Engineer: A DUF4376 domain-containing protein from Escherichia coli presents a helical surface where greasy side chains lie between acidic and basic ones. How does a minibinder cover the former while satisfying the latter?

The target is: TGEKLVITGPGPLPSSVTTEPPGTSADVYRDGQWVTDLSAARGIKNGEINDWRNRMENAGYIMEYNGRKWDYGKATQDRLEPSVTAARAGKLPAEFFWTDAENNDVPMSADELIALSEAVGEAMFKKGLEIHIRQREMKKELAGMDNAGEIMKFTPGWKTT

The 85-residue starting binder is: RLEELEDFLEELLDRFDVDEFEGNLDDFFDLIAEEFGLDIDDEDESEFVRFLRNSFRAFRSLSEETKKRILAEAIVAFAEFFAEQ

This is the structural model for those sequences.
Amino acid sequence: TGEKLVITGPGPLPSSVTTEPPGTSADVYRDGQWVTDLSAARGIKNGEINDWRNRMENAGYIMEYNGRKWDYGKATQDRLEPSVTAARAGKLPAEFFWTDAENNDVPMSADELIALSEAVGEAMFKKGLEIHIRQREMKKELAGMDNAGEIMKFTPGWKTT
Amino acid sequence: RLEELEDFLEELLDRFDVDEFEGNLDDFFDLIAEEFGLDIDDEDESEFVRFLRNSFRAFRSLSEETKKRILAEAIVAFAEFFAEQ
């Protein structure tokens, strides 16, 4: 946030006051003009990288397993946990099913549900690792920039290759 | 060289269970860095340790064998990223 003092009225303006708006949200007012603070710009973009990471970690994903597509993510893992606990205790209801990503109810034995749960956990770990590495990669890239325009144009995201 | 790291991690994880590995992550990274000549930045290490600890909660459903395998793969991937910096 580029906080500033703005005065519009008669009389001379102090040298620390301007009627001109800042050029970017990282600009600070110094010596009668707006200049970009590189530290503030990097802070803004580091925050955007962290926001990207949070969005990716909370997103839903789809994996292929045993010829079917299945949702995975934090919400799916939370829903699976009580049923897997019941399966391990020999208490899974008869005619139990789990719904795939194409909205088909797939009958499941206890052993099949436990195996599905393991596949979901592995997929979540691998996705989490991809997100972690990409986040670190982006932060290192940002830290290597020393041009304010380049920094403020940086957009978090997966590599396009 | 990285094949040697993966083999080393698999052997190490056979000697220590996943909980013991998690509790001694700093010591394990020091051992790995010394054995394989890796220079690991403190922030990169601390953020990876945080990632691993958060991930252990997600692994309750995984077999011990699967946990060890994906942990070894994760450390190799981490080393590959930072060994090339």

Analyst: Every structure and binding effect here is computed, not measured. Initially, binder helices 3 and 4 cover target Phe125 and Leu129. Binder acids face target Arg136 and Lys140, while the loop between the helices and the start of helix 4 meet target Glu118 and Glu122.

Engineer: What does D44K+I70L+E73D do to that binder?

Analyst: The calculation strongly disfavors it. Binder Asp44 forms salt bridges with target Arg136 and Lys140; lysine loses both, and facing like charges is a plausible cost. Binder Leu70 keeps isoleucine's contacts, while Asp73 loses a faint one with target Lys126.

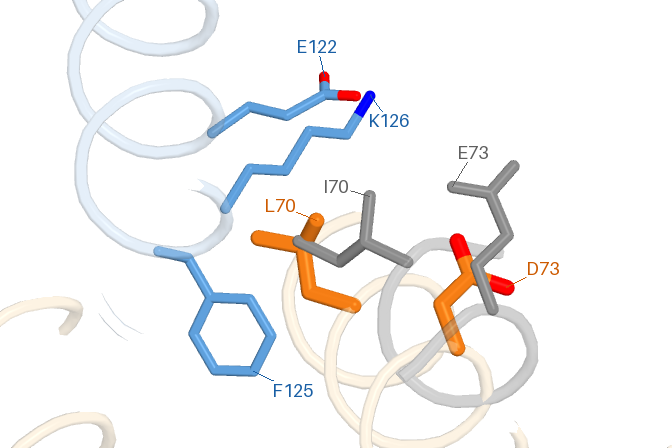
I70L and E73D near target Glu122, Phe125 and Lys126, with old side chains gray, new ones orange and target residues blue. The close-ups each come from a single predicted structure, whose polar contacts are dashed; the text follows the consensus of the predictions, so the two can differ.

Engineer: And L62W+F81Q+F82D?

Analyst: It is predicted to bind much worse. Binder Trp62 trades target Glu118 for Glu122 and Phe125. Binder Gln81 hydrogen-bonds to target Ile133 and Arg136, and Asp82 pairs with Arg136 and Lys140. These polar links may not repay the loss of two aromatic rings.

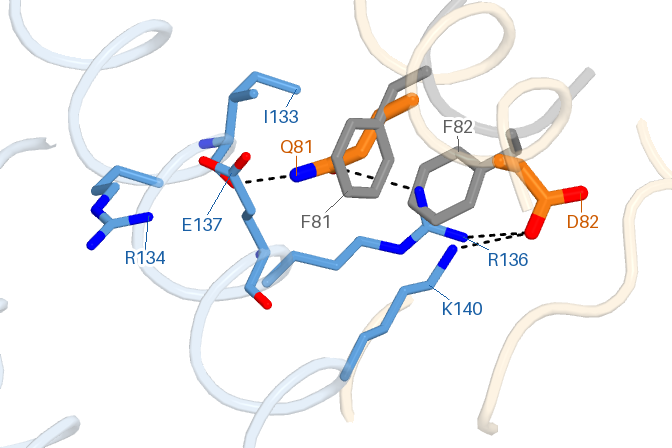
F81Q and F82D beside target Ile133, Arg136 and Lys140.

Engineer: How about E47R+I70K+F81Y?

Analyst: The predicted effect is strongly negative, and no reliable complex emerges. Possibly binder Arg47 repels target Arg136, or Lys70 brings charge against target Phe125.

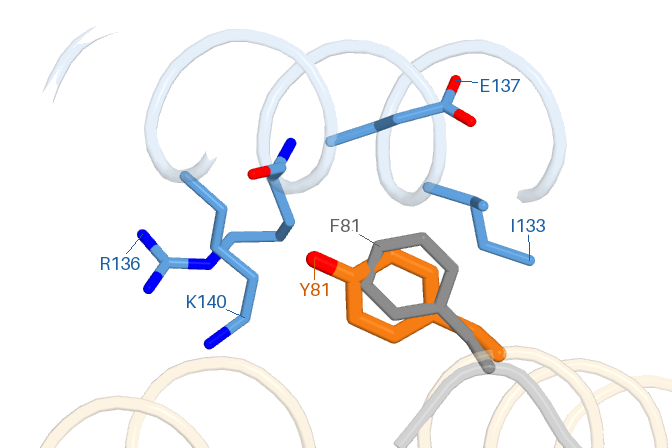
F81Y, overlaid on the earlier pose, near target Ile133 and Glu137.

Engineer: What happens with E47K+A58P+S61N?

Analyst: It is predicted to bind worse. Binder Lys47 still lies against target Arg136, Pro58 grazes target Gln77, and Asn61 retains the backbone hydrogen bond to target Arg88. These unchanged contacts explain little; charge repulsion or proline straining helix 3 could contribute.

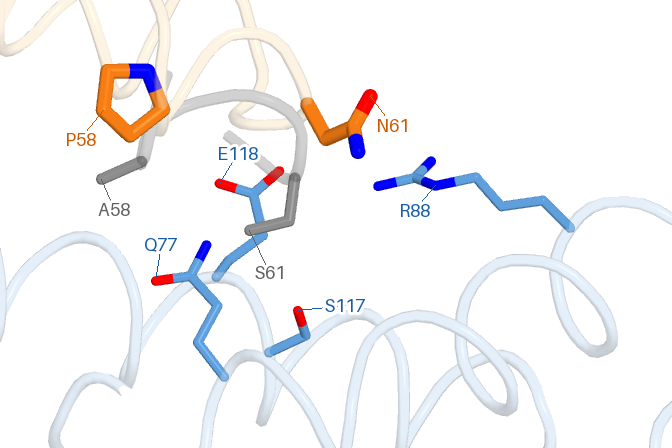
S61N and A58P near target Gln77 and Arg88.

Engineer: And D44E+A58K+L62M?

Analyst: The predicted effect is neutral, so the starting design remains the incumbent. Binder Glu44 preserves both salt bridges, Met62 covers target Glu118 and Gly121 as leucine does, and Lys58 only brushes the target. The interface chemistry hardly changes.

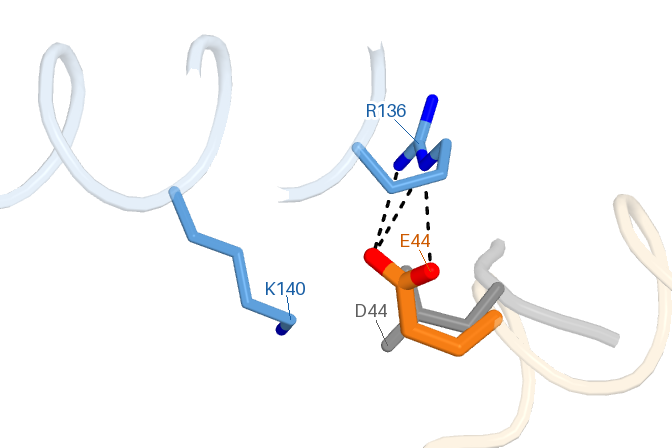
D44E beside target Arg136 and Lys140.

Engineer: What of D44S+L62F+F82W?

Analyst: The calculation disfavors it. Binder Ser44 gives up the salt bridges, and Trp82 loses phenylalanine's contact with target Arg136 and Lys140. Binder Phe62 keeps leucine's partners, but nearby Thr66 loses its hydrogen bond to target Glu118. Both ends of the interface appear to loosen.

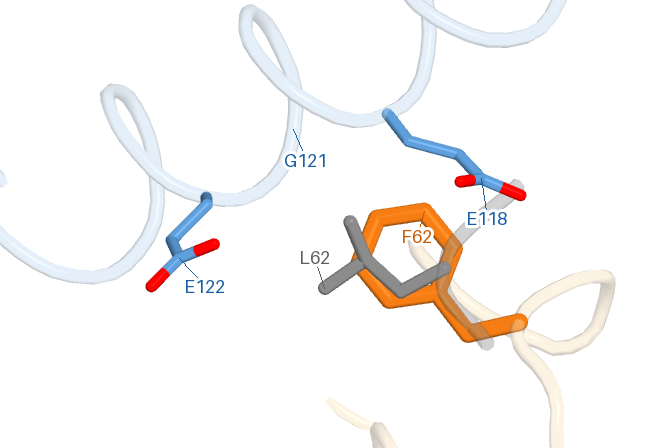
L62F near target Glu118, Gly121 and Glu122.

Engineer: How does F48E+F59H+F82Y fare?

Analyst: It is favored by the calculation and becomes the incumbent. Binder Phe48 only skims the target, whereas Glu48 hydrogen-bonds to target His132 and pairs with Arg136. Binder His59 adds target Met124 to its Phe125 contact. Binder Tyr82 trades packing for a hydrogen bond to target Arg136, and Phe78 settles against target Leu129, His132 and Ile133. Better polar pairing may help, though no mutation is isolated.

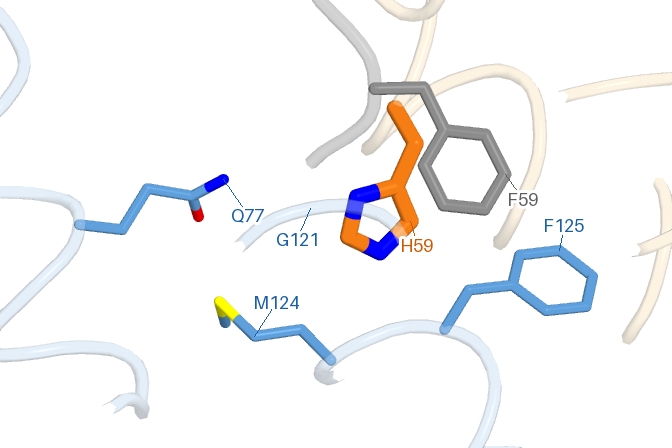
F59H beside target Met124 and Phe125.

Engineer: From that incumbent, what does E48Q+T66N+A74I do?

Analyst: Binding is predicted to be much worse, with no dependable placement. Binder Gln48 lacks the charge to pair with target Arg136, and Asn66 alters a hydrogen-bond donor to target Glu118. Binder Ile74 might crowd target Leu129.

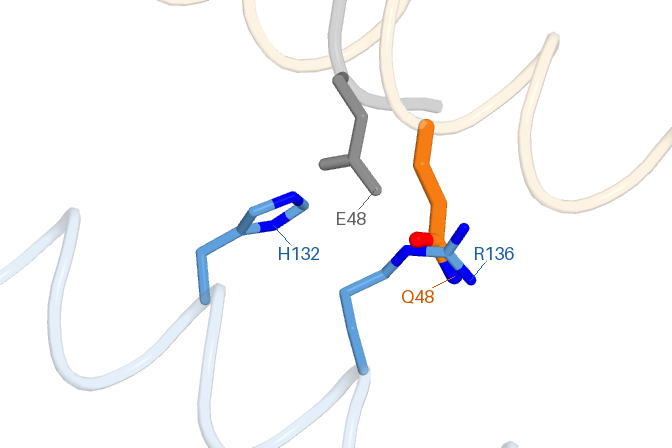
E48Q, overlaid on the earlier pose, near target His132 and Arg136.

Engineer: And D44S+E73D+A74G?

Analyst: The predicted effect is negative. Binder Ser44 offers a hydrogen bond to target Arg136 in place of salt bridges. In the incumbent, binder Glu73 pairs with target Lys126; the shorter Asp73 instead sits near the like-charged target Glu122. Binder Gly74 largely lets go of target Leu129 and may weaken helix 4.

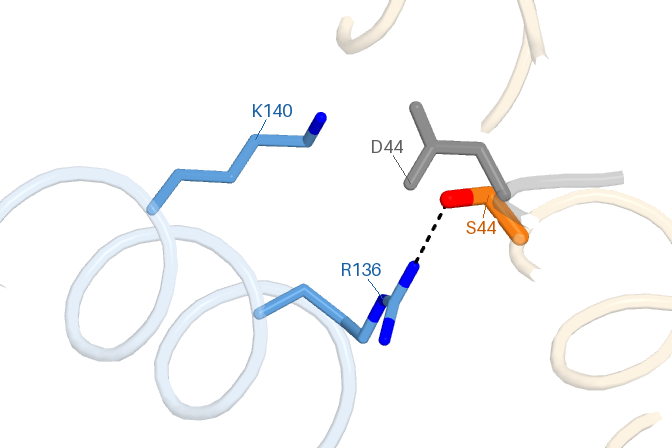
D44S beside target Arg136 and Lys140.

Engineer: What about F51W+S55D+R69Q?

Analyst: It is heavily disfavored by the calculation, which finds no convincing arrangement. Binder Phe51 lies over target Gly128, Leu129 and His132, where tryptophan may not fit. Binder Asp55 would put charge against target Phe125, and Gln69 cannot keep the salt bridge to target Glu122.

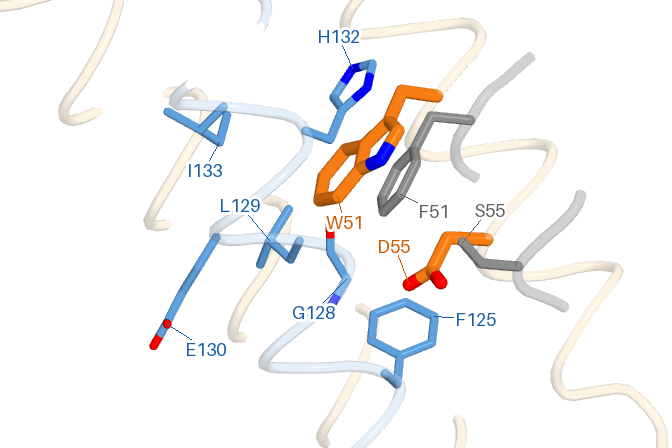
F51W and S55D, overlaid on the earlier pose, near target Phe125, Gly128 and His132.

Engineer: And F56M+S63A+I70L?

Analyst: This design is predicted to bind better and takes over as incumbent. Binder Met56 reaches target Phe125, which Phe56 does not steadily touch. Binder Ala63 loses serine's side-chain hydrogen bond to target Glu118 but keeps the backbone one. Binder Leu70 adds target Lys126 to Glu122 and Phe125. Fuller packing around that ring is a plausible reason, but I70L also appears in a disfavored design, so its own contribution is unclear.

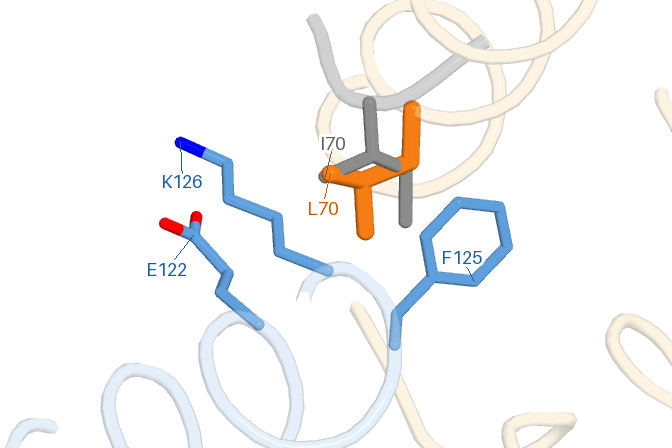
I70L beside target Glu122, Phe125 and Lys126.

Engineer: Building on that, how is H59F+L70A+Q85E?

Analyst: The calculation sharply disfavors it. Binder Phe59 keeps histidine's partners, but Ala70 retains only target Phe125, probably leaving a gap. Binder Glu85 gains a salt bridge to target Lys140 while Asp44 loses its own, so the pairing merely moves.

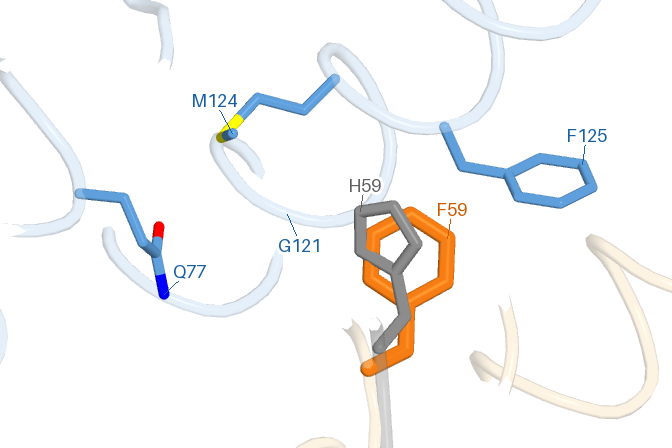
H59F beside target Met124 and Phe125.

Engineer: What does F51P+R69M+Y82V give?

Analyst: A strongly negative predicted effect, without a trustworthy pose. Binder Pro51 removes a ring and probably distorts helix 3. Binder Met69 cannot pair with target Glu122, nor can Val82's side chain hydrogen-bond to target Arg136.

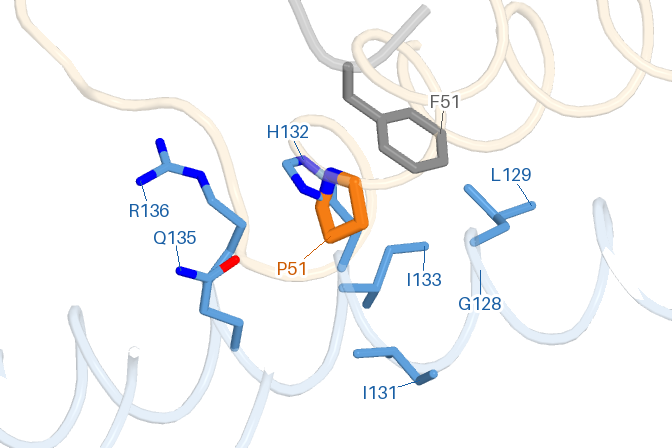
F51P, overlaid on the earlier pose, near target Gly128, Leu129 and His132.

Engineer: And H59F+T66Y+R69K?

Analyst: It is predicted to bind far worse, and its placement is uncertain. Binder Phe59 occurs in well-defined complexes and Lys69 keeps its charge, so suspicion falls on bulky Tyr66 replacing threonine's hydrogen bond to target Glu118. That remains an inference.

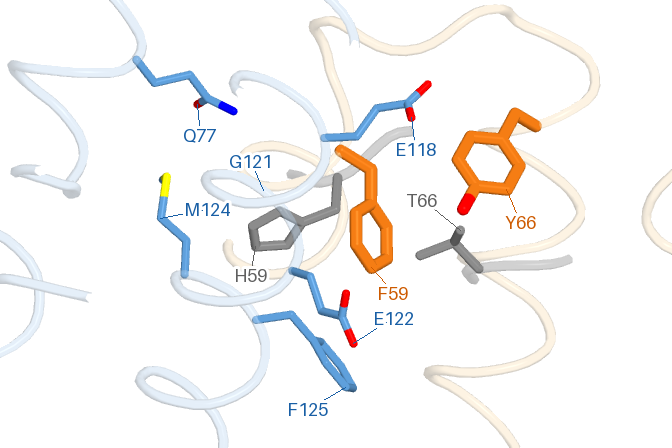
H59F and T66Y near target Glu118, Glu122 and Phe125.

Engineer: How about H59A+E73L+E80A?

Analyst: The calculation strongly disfavors it. Binder Ala59 loses target Met124 and Phe125, and Leu73 forfeits the salt bridge to target Lys126. Binder position 80 makes no lasting contact either way. The binder shifts, and its Asp44 loses both salt bridges, suggesting that local losses spread.

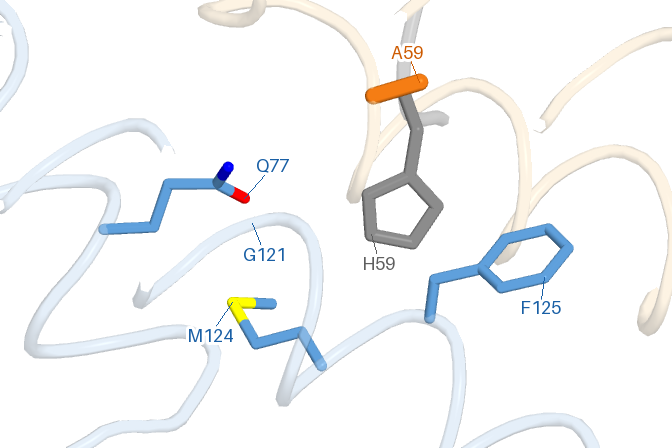
H59A near target Met124 and Phe125.

Engineer: And F51Y+L62Y+F81P?

Analyst: The predicted effect is very negative, with no credible binding mode. Binder Tyr51 adds a hydroxyl near target Leu129, and Tyr62 adds bulk near target Gly121. Binder Pro81 removes a ring spanning target Ile133 to Lys140 and may kink helix 4.

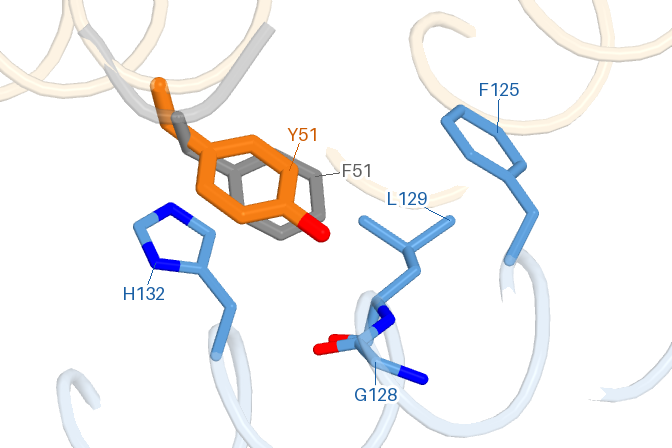
F51Y near target Gly128, Leu129 and His132.

Engineer: What about F51W+L62Y+L70K?

Analyst: Much worse binding is predicted, again without a settled complex. Enlarging binder residues 51 and 62 could crowd target Gly128 and Gly121, while binder Lys70 would bring charge beside target Phe125 and Lys126.

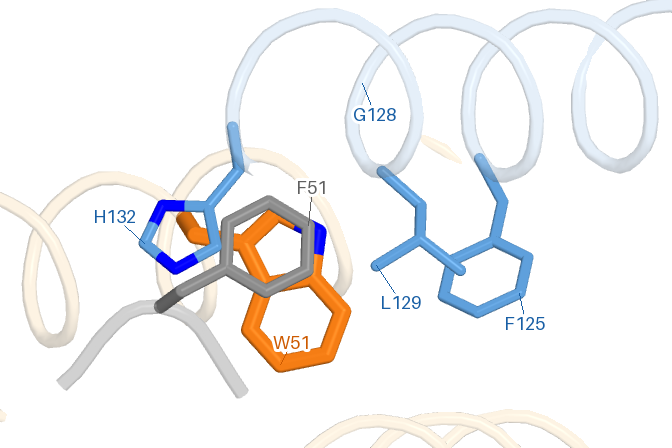
F51W near target Gly128, Leu129 and His132.

Engineer: And F51L+H59M+L70F?

Analyst: It is strongly disfavored by the calculation. Binder Leu51 keeps only target His132, Met59 loses target Met124, and Phe70 retains leucine's partners. The binder moves, breaking its salt bridges from Asp44 to target Lys140 and Glu48 to target Arg136. Shape seems to matter as well as greasiness.

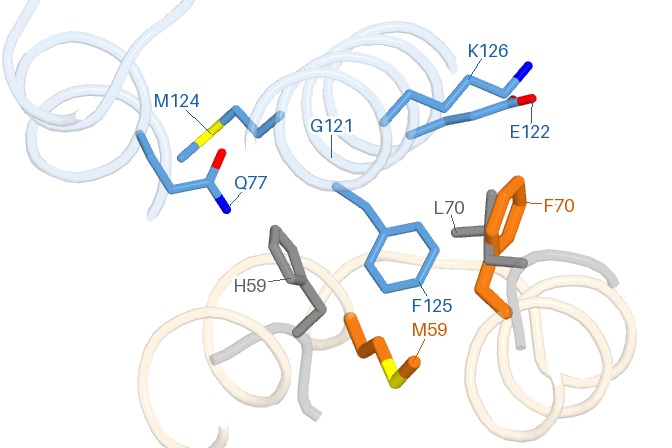
L70F and H59M near target Glu122, Met124, Phe125 and Lys126.

Engineer: Which design comes out best overall?

Analyst: The incumbent carrying F48E+F59H+F82Y and F56M+S63A+I70L. It is predicted to bind far better than the start, with a confidently modelled interface.

Its sequence is: RLEELEDFLEELLDRFDVDEFEGNLDDFFDLIAEEFGLDIDDEDESEEVRFLRNSMRAHRSLAEETKKRLLAEAIVAFAEFYAEQ

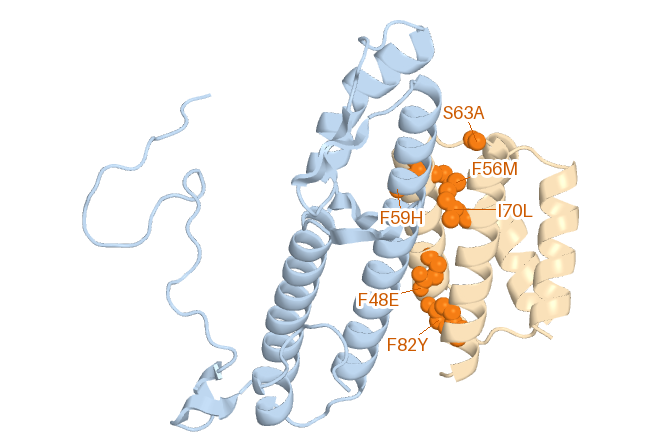
The final complex, with the target pale blue, the binder pale orange and side chains differing from the start as orange spheres.

Engineer: So what does this target want from a binder?

Analyst: The predictions favor a closely fitted core. Binder Ser55, Met56, His59, Leu70 and Ala74 surround target Phe125, while binder Phe51, Phe78 and Phe81 cover the stretch from target Gly128 to Lys140.

Around it, they favor complementary polar groups. Acids at binder 44 and 48 and the hydroxyl of Tyr82 meet target Arg136, with residue 44 also reaching Lys140. Binder Arg69 and Glu73 pair with target Glu122 and Lys126, and binder Thr66 and the backbone of Ala63 hold target Glu118.

They weigh against positive charges facing target Arg136, helical prolines, and, in the binder, replacing Phe51 or Phe81, shrinking or charging residue 70, or putting aromatics at 62. Since every design combines mutations, these preferences are inferred from patterns rather than established for single residues.